Target, a beta-lactamase-inhibitor-like PepSY-like domain-containing protein from Bacteroidota: MAAILISGACTRANGQNRTKEAPEKVAIYLRSIEIKKEKHLLMFDSNGNFATDSLKTIIRAGGSVFWELDPSSGIKKIERIYPSRARKIFTEDAKKQVFGKGFKLKVPDNIPENTEEEYIIEYIDQDNLNVKIDPYIRIED

Starting binder, a 113-residue nanobody (VHH): DVQLVESGGGLVQPGGSLRLSCAASESLADIINVAWYRQGPGEQRELVAVINNQEDTFYADSVKGRFTISRDNAKNMVYLLMSNLRPEDTAVYYCNRIGYYPWGQGTQVTVSS

Structure prediction before any mutation:
Amino acid sequence: MAAILISGACTRANGQNRTKEAPEKVAIYLRSIEIKKEKHLLMFDSNGNFATDSLKTIIRAGGSVFWELDPSSGIKKIERIYPSRARKIFTEDAKKQVFGKGFKLKVPDNIPENTEEEYIIEYIDQDNLNVKIDPYIRIED
Amino acid sequence: DVQLVESGGGLVQPGGSLRLSCAASESLADIINVAWYRQGPGEQRELVAVINNQEDTFYADSVKGRFTISRDNAKNMVYLLMSNLRPEDTAVYYCNRIGYYPWGQGTQVTVSS
């Protein structure tokens, strides 16, 4: 019983903070991990949400989103963070911060509630592979 | 500023159990993500387990099924219950907020016969 349930639960991580009001600032921490010999991006945000590869991050219109590498993340650098198809929330690519390895996006003030946008994190892992992952941002009030 | 201080490390035989404690100096309820990390001899620091303010948890594959993270906001404590310990679990264990610097002193766990 326990061994099968534990094994079956290891493929993807997912935690959601469903009762919180949307924050004005959110940080997203990135870490490369291996699950059953496959590399995945583990993502935690400062609002308590986490997932492998497909994190949905909640932010208020006009807020700021930050991406940071977790200590000893297994990621050499973030190359680019940019919109997948539409530019509803990402009116421009996220900007690399002056100090450190992080990126920042300022969300426009006039984005309708419940707007959701897929975006791309492109990064170089410890094996020098270029990896792209498509998580989401959602506007809530 | 809230400080997180680790304790409860020690010497234990393989197959044994140990509970680590992480004491917050003030309100733990204001800290959303708390994690245990560890650093073995000659190794980089690795993530062991995370717990959020909804008590959702994440575990590294190397410890899943053997370790349990928990939090008690009323007592300002986070715990790591380690069971079925192996020599490869030997490390300094650190409790910290996700993404926060600086690190504490850690607590040494040594698994040896």

The site lay across target strands carrying Y29, I33, L42, F44 and F50, and a loop carrying D70 and P71. In the starting design, the binder's CDR2 covered the hydrophobic strand residues, CDR1 met target D45 and N47, and CDR3 reached target Y29 and P71. Framework residues also took part, with binder Y37 hydrogen-bonding to target D70.

Residues are numbered sequentially along each chain, not by an antibody scheme. Nothing was assayed; all structures and effects on binding were predicted by a model.

## Mutant 1: V34P and V50L

Binder V34 in CDR1, which had no stable target contact, became proline, and V50 in CDR2, which rested on target F44, became leucine. The mutant behaved as an improved binder in the prediction and became the current lead. Binder L50 lay against target F50, while P34 stayed out of contact. Hydrogen bonds appeared from binder D61 to the target K36 backbone and from the binder G99 backbone to target D70, although binder I32 and L47 left target N47 and F44, respectively. This comparison could not separate the two substitutions.

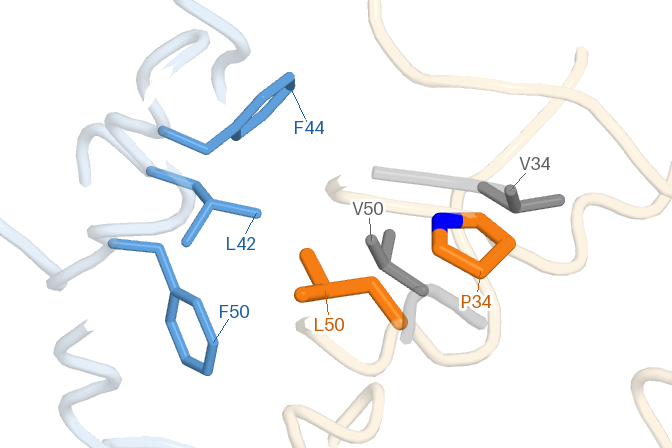
V50L and V34P with target L42, F44 and F50; old side chains are gray, new ones orange and target residues blue. The close-ups each come from a single predicted structure, whose polar contacts are dashed; some don't hold up in repeat predictions, and the text doesn't count them.

## Mutant 2: N52L

Binder N52 in CDR2 touched target G48 and F50 and hydrogen-bonded to the G48 backbone. After N52L, predicted affinity was far lower than that of the current lead. No reliable binding pose emerged. Leucine is similar in size but cannot make the side-chain hydrogen bond, which may have anchored the loop.

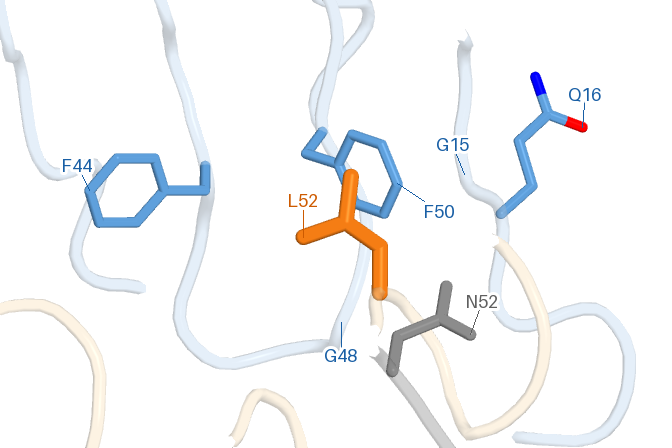
N52L laid onto the earlier design's pose, with target G15, Q16, F44, G48 and F50.

## Mutant 3: Y59G

Binder Y59 in CDR2 had no persistent contact with the target. Computed against the current lead, Y59G was negative for binding. The glycine grazed target I6, and binder I32 regained target N47, but binder N52 lost its packing against target G48. Replacing a large ring with flexible glycine may have loosened CDR2.

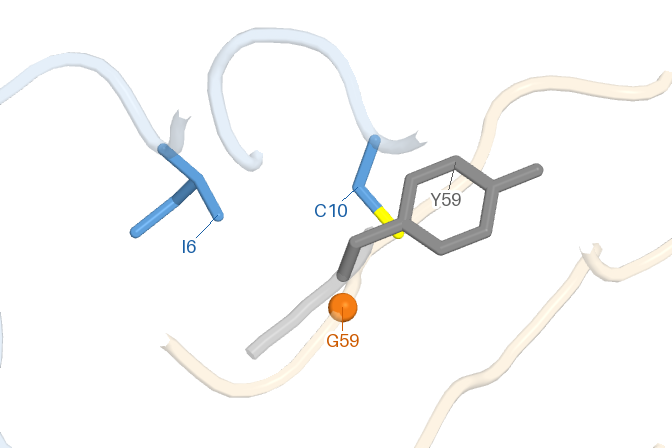
Y59G with target I6 and C10.

## Mutant 4: G99Y

Binder G99 in CDR3 hydrogen-bonded through its backbone to target D70. G99Y was expected to weaken the complex greatly. The tyrosine reached target Y29, but the pose shifted. Binder Y37 and D61 lost their hydrogen bonds, and binder Y101 left target P71. The original pose probably had no room for so large a side chain.

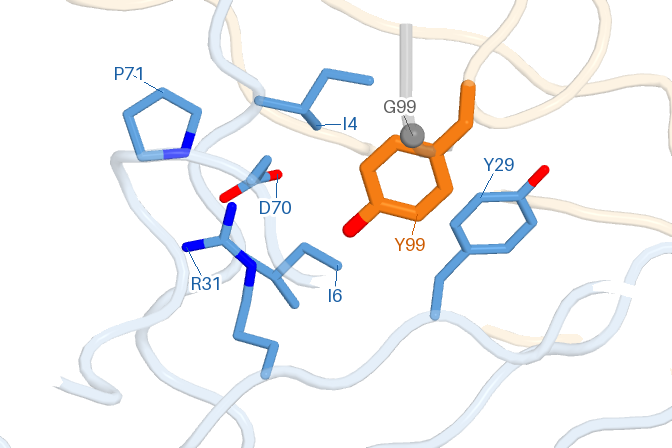
G99Y with target Y29, R31, D70 and P71.

## Mutant 5: D56S

Binder D56 in CDR2 contacted target G15 and F50 and hydrogen-bonded to the target Q16 backbone. The D56S mutant's predicted affinity sank below that of the current lead. Serine kept only the F50 contact, presumably being too short to hold the target's G15–Q16 segment as well as aspartate did.

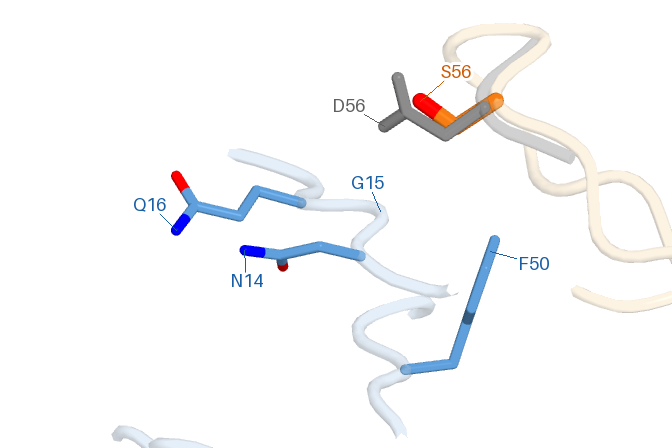
D56S with target N14, G15, Q16 and F50.

## Mutant 6: F58P and Y59H

In the binder's CDR2, F58 sat against target I33, L42 and F50, whereas its neighbor Y59 made no lasting contact. With F58P and Y59H together, the mutant behaved as a severely compromised binder in the model. It could not be placed with confidence. Proline removes the aromatic ring and may distort the backbone, but its effect was not isolated from that of the histidine.

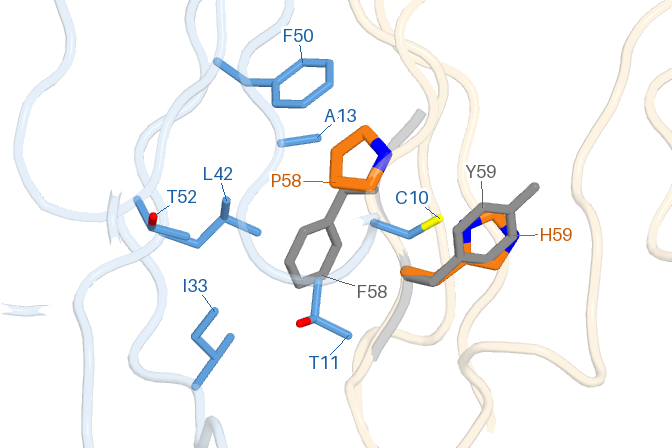
F58P and Y59H laid onto the earlier design's pose, with target A13, I33, L42 and F50.

## Mutant 7: L50V

Binder L50, which touched target F50, was returned to valine. After L50V, computed affinity was higher, and this mutant became the current lead. Binder V50 and L47 both regained target F44, suggesting that the smaller side chain fitted better beside that ring. The lead now differed from the start only by V34P, so the earlier gain could be assigned to the proline, which perhaps shaped the base of CDR1.

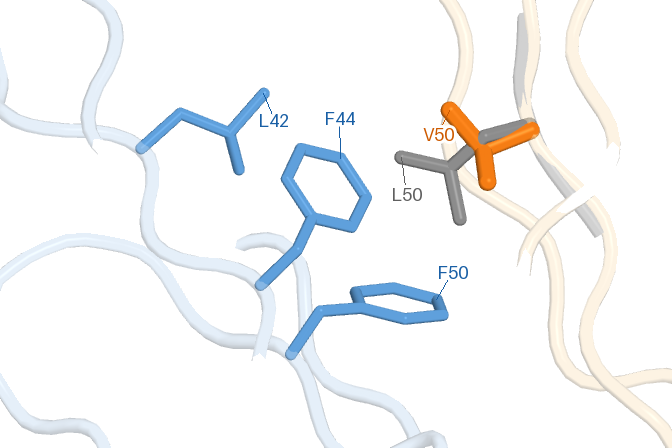
L50V with target L42, F44 and F50.

## Mutant 8: D56S and Y101W

Binder D56, which contacted target G15, Q16 and F50, became serine. Binder Y101 in CDR3, which lay on target P71 and hydrogen-bonded to the target L69 backbone, became tryptophan. Computed against the current lead, the pair was strongly negative for binding. Both positions lost their hydrogen bonds, and the tryptophan only brushed P71. Binder F58 also left target I33, and binder D61 left target I35 and K36. D56S alone had cost less on the previous lead, so losing the tyrosine hydroxyl probably added to the damage.

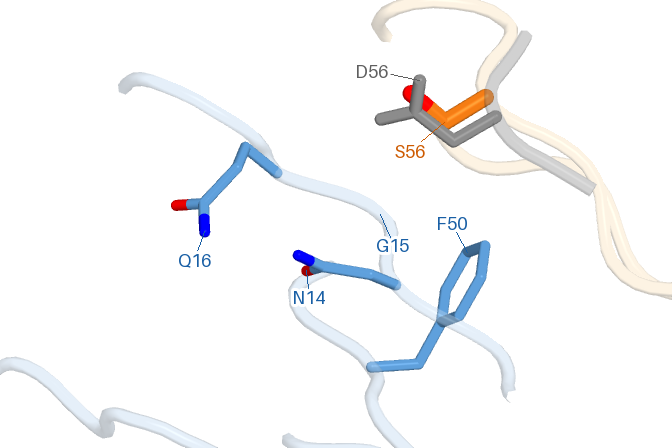
D56S with target N14, G15, Q16 and F50.

## Mutant 9: N52S

Binder N52 still hydrogen-bonded to the target G48 backbone and touched G48 and F50. N52S was expected to weaken the complex. Serine scarcely reached either residue and made no such bond. Polarity alone was apparently insufficient without the reach of the amide.

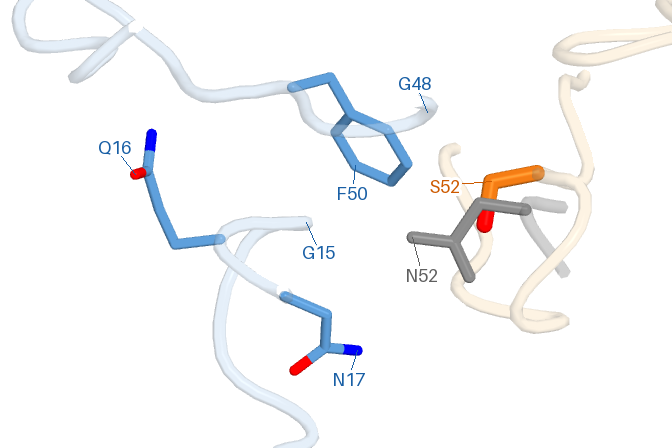
N52S with target G15, Q16, N17, G48 and F50.

## Mutant 10: F58E

In the current lead, binder F58 contacted target A13, I33, L42 and F50. The F58E mutant's modelled affinity fell far below the lead's. Glutamate retained only A13 and F50, and binder D61 lost target I35 and K36. A carboxylate was probably costly to bury against this hydrophobic patch.

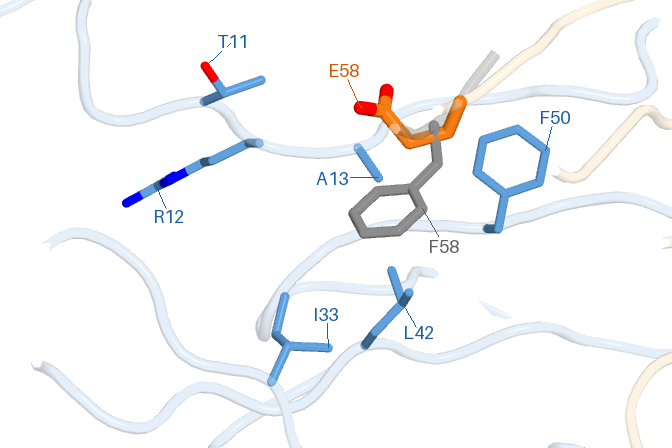
F58E with target R12, A13, I33, L42 and F50.

## Mutant 11: F58N

The same binder ring, on target A13, I33, L42 and F50, was replaced with asparagine. The mutant behaved in the prediction as roughly equivalent to the current lead and was not carried forward. Asparagine touched target R12 and F50 and hydrogen-bonded to R12 and the A13 backbone, while the binder Y59 backbone also bonded to R12. These polar contacts appeared to offset the lost hydrophobic packing and the release of target I35 and K36 by binder D61.

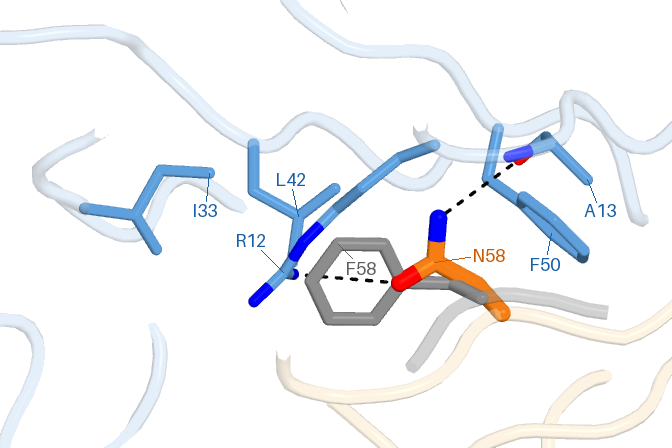
F58N with target R12, A13, I33, L42 and F50.

## Mutant 12: I32L

Binder I32 in CDR1 rested against target S46 and N47. After I32L, predicted affinity was lower than the current lead's. Leucine contacted target N47 and G48 instead, and binder D61 lost target I35. Because the two side chains are isomers, the likely cause was their different branching.

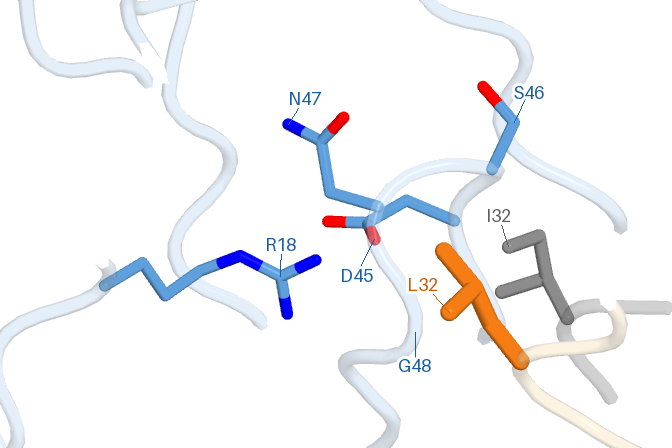
I32L with target D45, S46, N47 and G48.

## Mutant 13: N33R

Binder N33 in CDR1 hydrogen-bonded to the backbone of target D45. Computed against the current lead, N33R was strongly negative for binding. The model found no dependable pose, so contacts could not explain the result. A long, charged side chain may have been hard to accommodate near target F44.

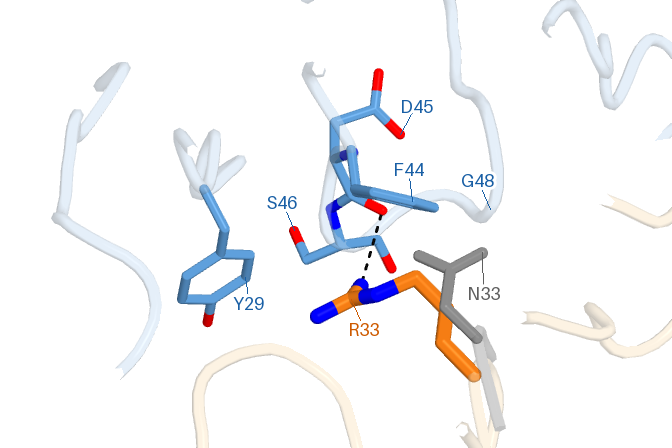
N33R with target Y29, F44, D45, S46 and G48.

## Mutant 14: F58L

Leucine replaced binder F58, which spanned target A13, I33, L42 and F50. The substitution was expected to weaken the complex greatly. Leucine kept all these partners except I33, a small change for so large an effect. It may have filled the patch less fully than the ring while offering none of asparagine's compensating hydrogen bonds.

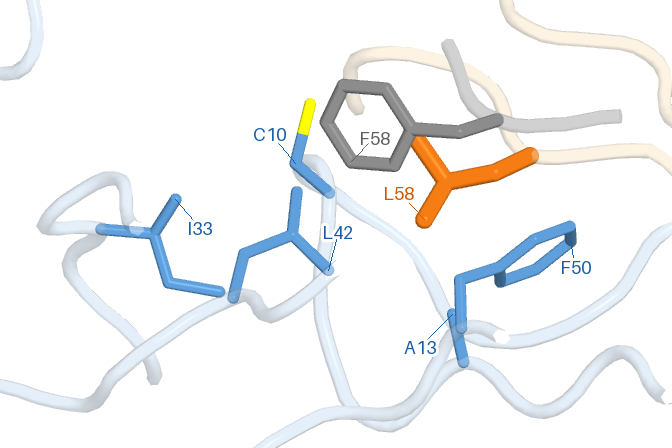
F58L with target A13, I33, L42 and F50.

## Mutant 15: N33F

Phenylalanine replaced binder N33, the hydrogen-bond partner of the target D45 backbone. The mutant's predicted affinity rose above that of the current lead, and N33F was carried forward alongside V34P. The ring gave up the bond but lay against target F44, G48, N49 and F50, and binder I98 gained contact with target D70. Broader packing beside two target aromatics probably outweighed the lost bond.

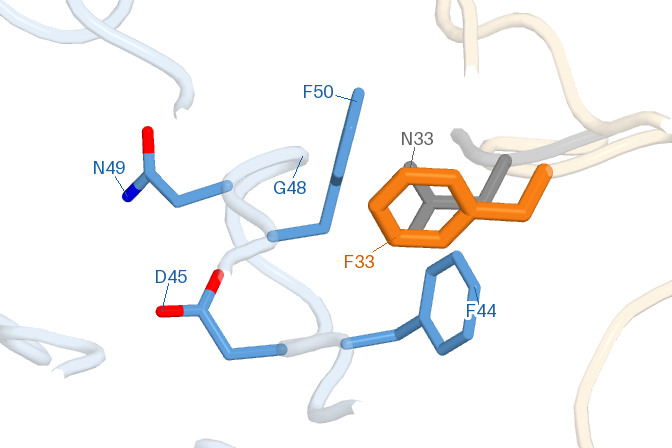
N33F with target F44, D45, G48, N49 and F50.

## Mutant 16: F33Q

Binder F33, in contact with target F44, G48, N49 and F50, became glutamine. The modelled mutant behaved as a binder about equal to the current lead, which was retained. Glutamine touched F44 and G48 and restored the bond to the target D45 backbone, while binder I32 and I98 lost target S46 and D70, respectively. Partial packing plus a hydrogen bond seemed to be worth about as much as the ring.

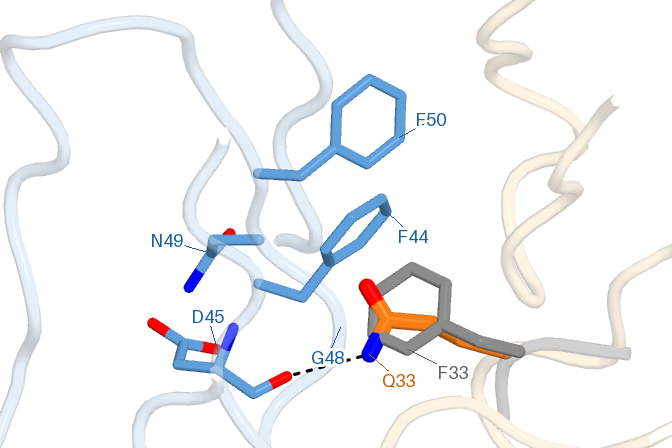
F33Q with target F44, D45, G48, N49 and F50.

## Mutant 17: I98Y

Binder I98 in CDR3 sat among target Y29, F44 and D70. After I98Y, computed affinity was far lower than the current lead's. Tyrosine kept those partners and added a hydrogen bond to D70, but binder Y37 and G99 lost theirs to the same residue, and binder L47 left target F44. The bulky phenol probably displaced a better arrangement around the carboxylate.

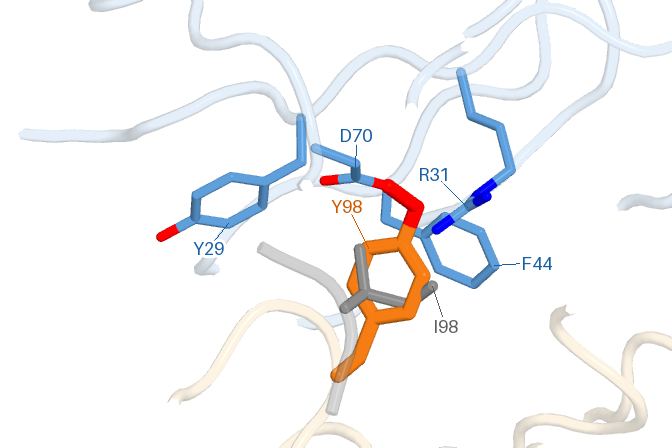
I98Y with target Y29, R31, F44 and D70.

## Mutant 18: N52I and I98L

Binder N52, bonded to the target G48 backbone, became isoleucine, and binder I98, touching target Y29, F44 and D70, became leucine. Computed against the current lead, the pair was strongly negative for binding. Its position on the target was uncertain. The resemblance to N52L suggested that losing the amide contributed, but neither substitution was tested alone.

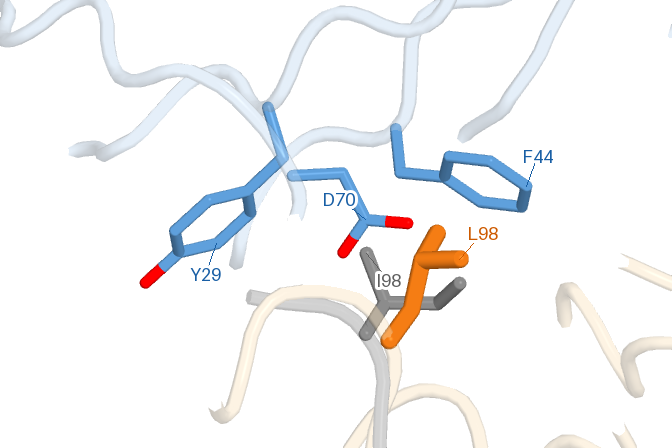
I98L laid onto the earlier design's pose, with target Y29, F44 and D70.

## Overall design and target preferences

The best design was mutant 15, carrying N33F and V34P, which was predicted to bind far better than the start: DVQLVESGGGLVQPGGSLRLSCAASESLADIIFPAWYRQGPGEQRELVAVINNQEDTFYADSVKGRFTISRDNAKNMVYLLMSNLRPEDTAVYYCNRIGYYPWGQGTQVTVSS

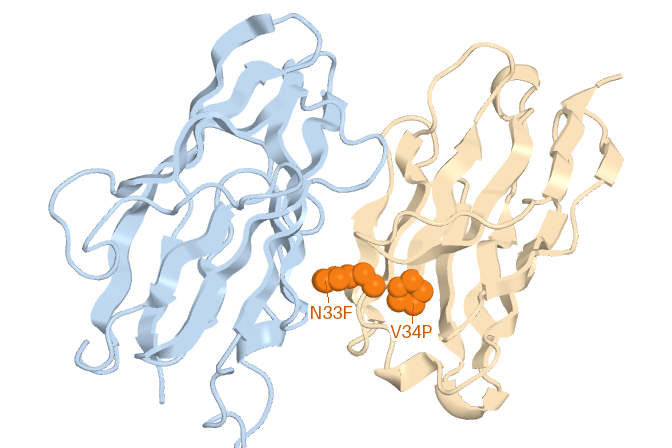
The whole final complex, with the target pale blue, the binder pale orange and the side chains that differ from the start as orange spheres.

The predictions favor a binder that covers the hydrophobic strands around target F44 and F50 and secures their margins with hydrogen bonds. In CDR1, they favor isoleucine at 32, proline at 34, and an uncharged side chain at 33 that reaches target F44 and G48, either phenylalanine or glutamine. In CDR2, they favor valine at 50, asparagine at 52 for the target G48 backbone, aspartate at 56 and tyrosine at 59. Position 58 can take either phenylalanine, covering target I33, L42 and F50, or asparagine, bonding to target R12 and A13. In CDR3, they favor I98, G99 and Y101, which together with framework Y37 engage the target's L69–P71 segment.

The predictions disfavor glutamate or leucine at binder position 58, arginine at 33, loss of the amide at 52, and tyrosine at 98 or 99, where a new contact came at the expense of the existing hydrogen bonds to target D70.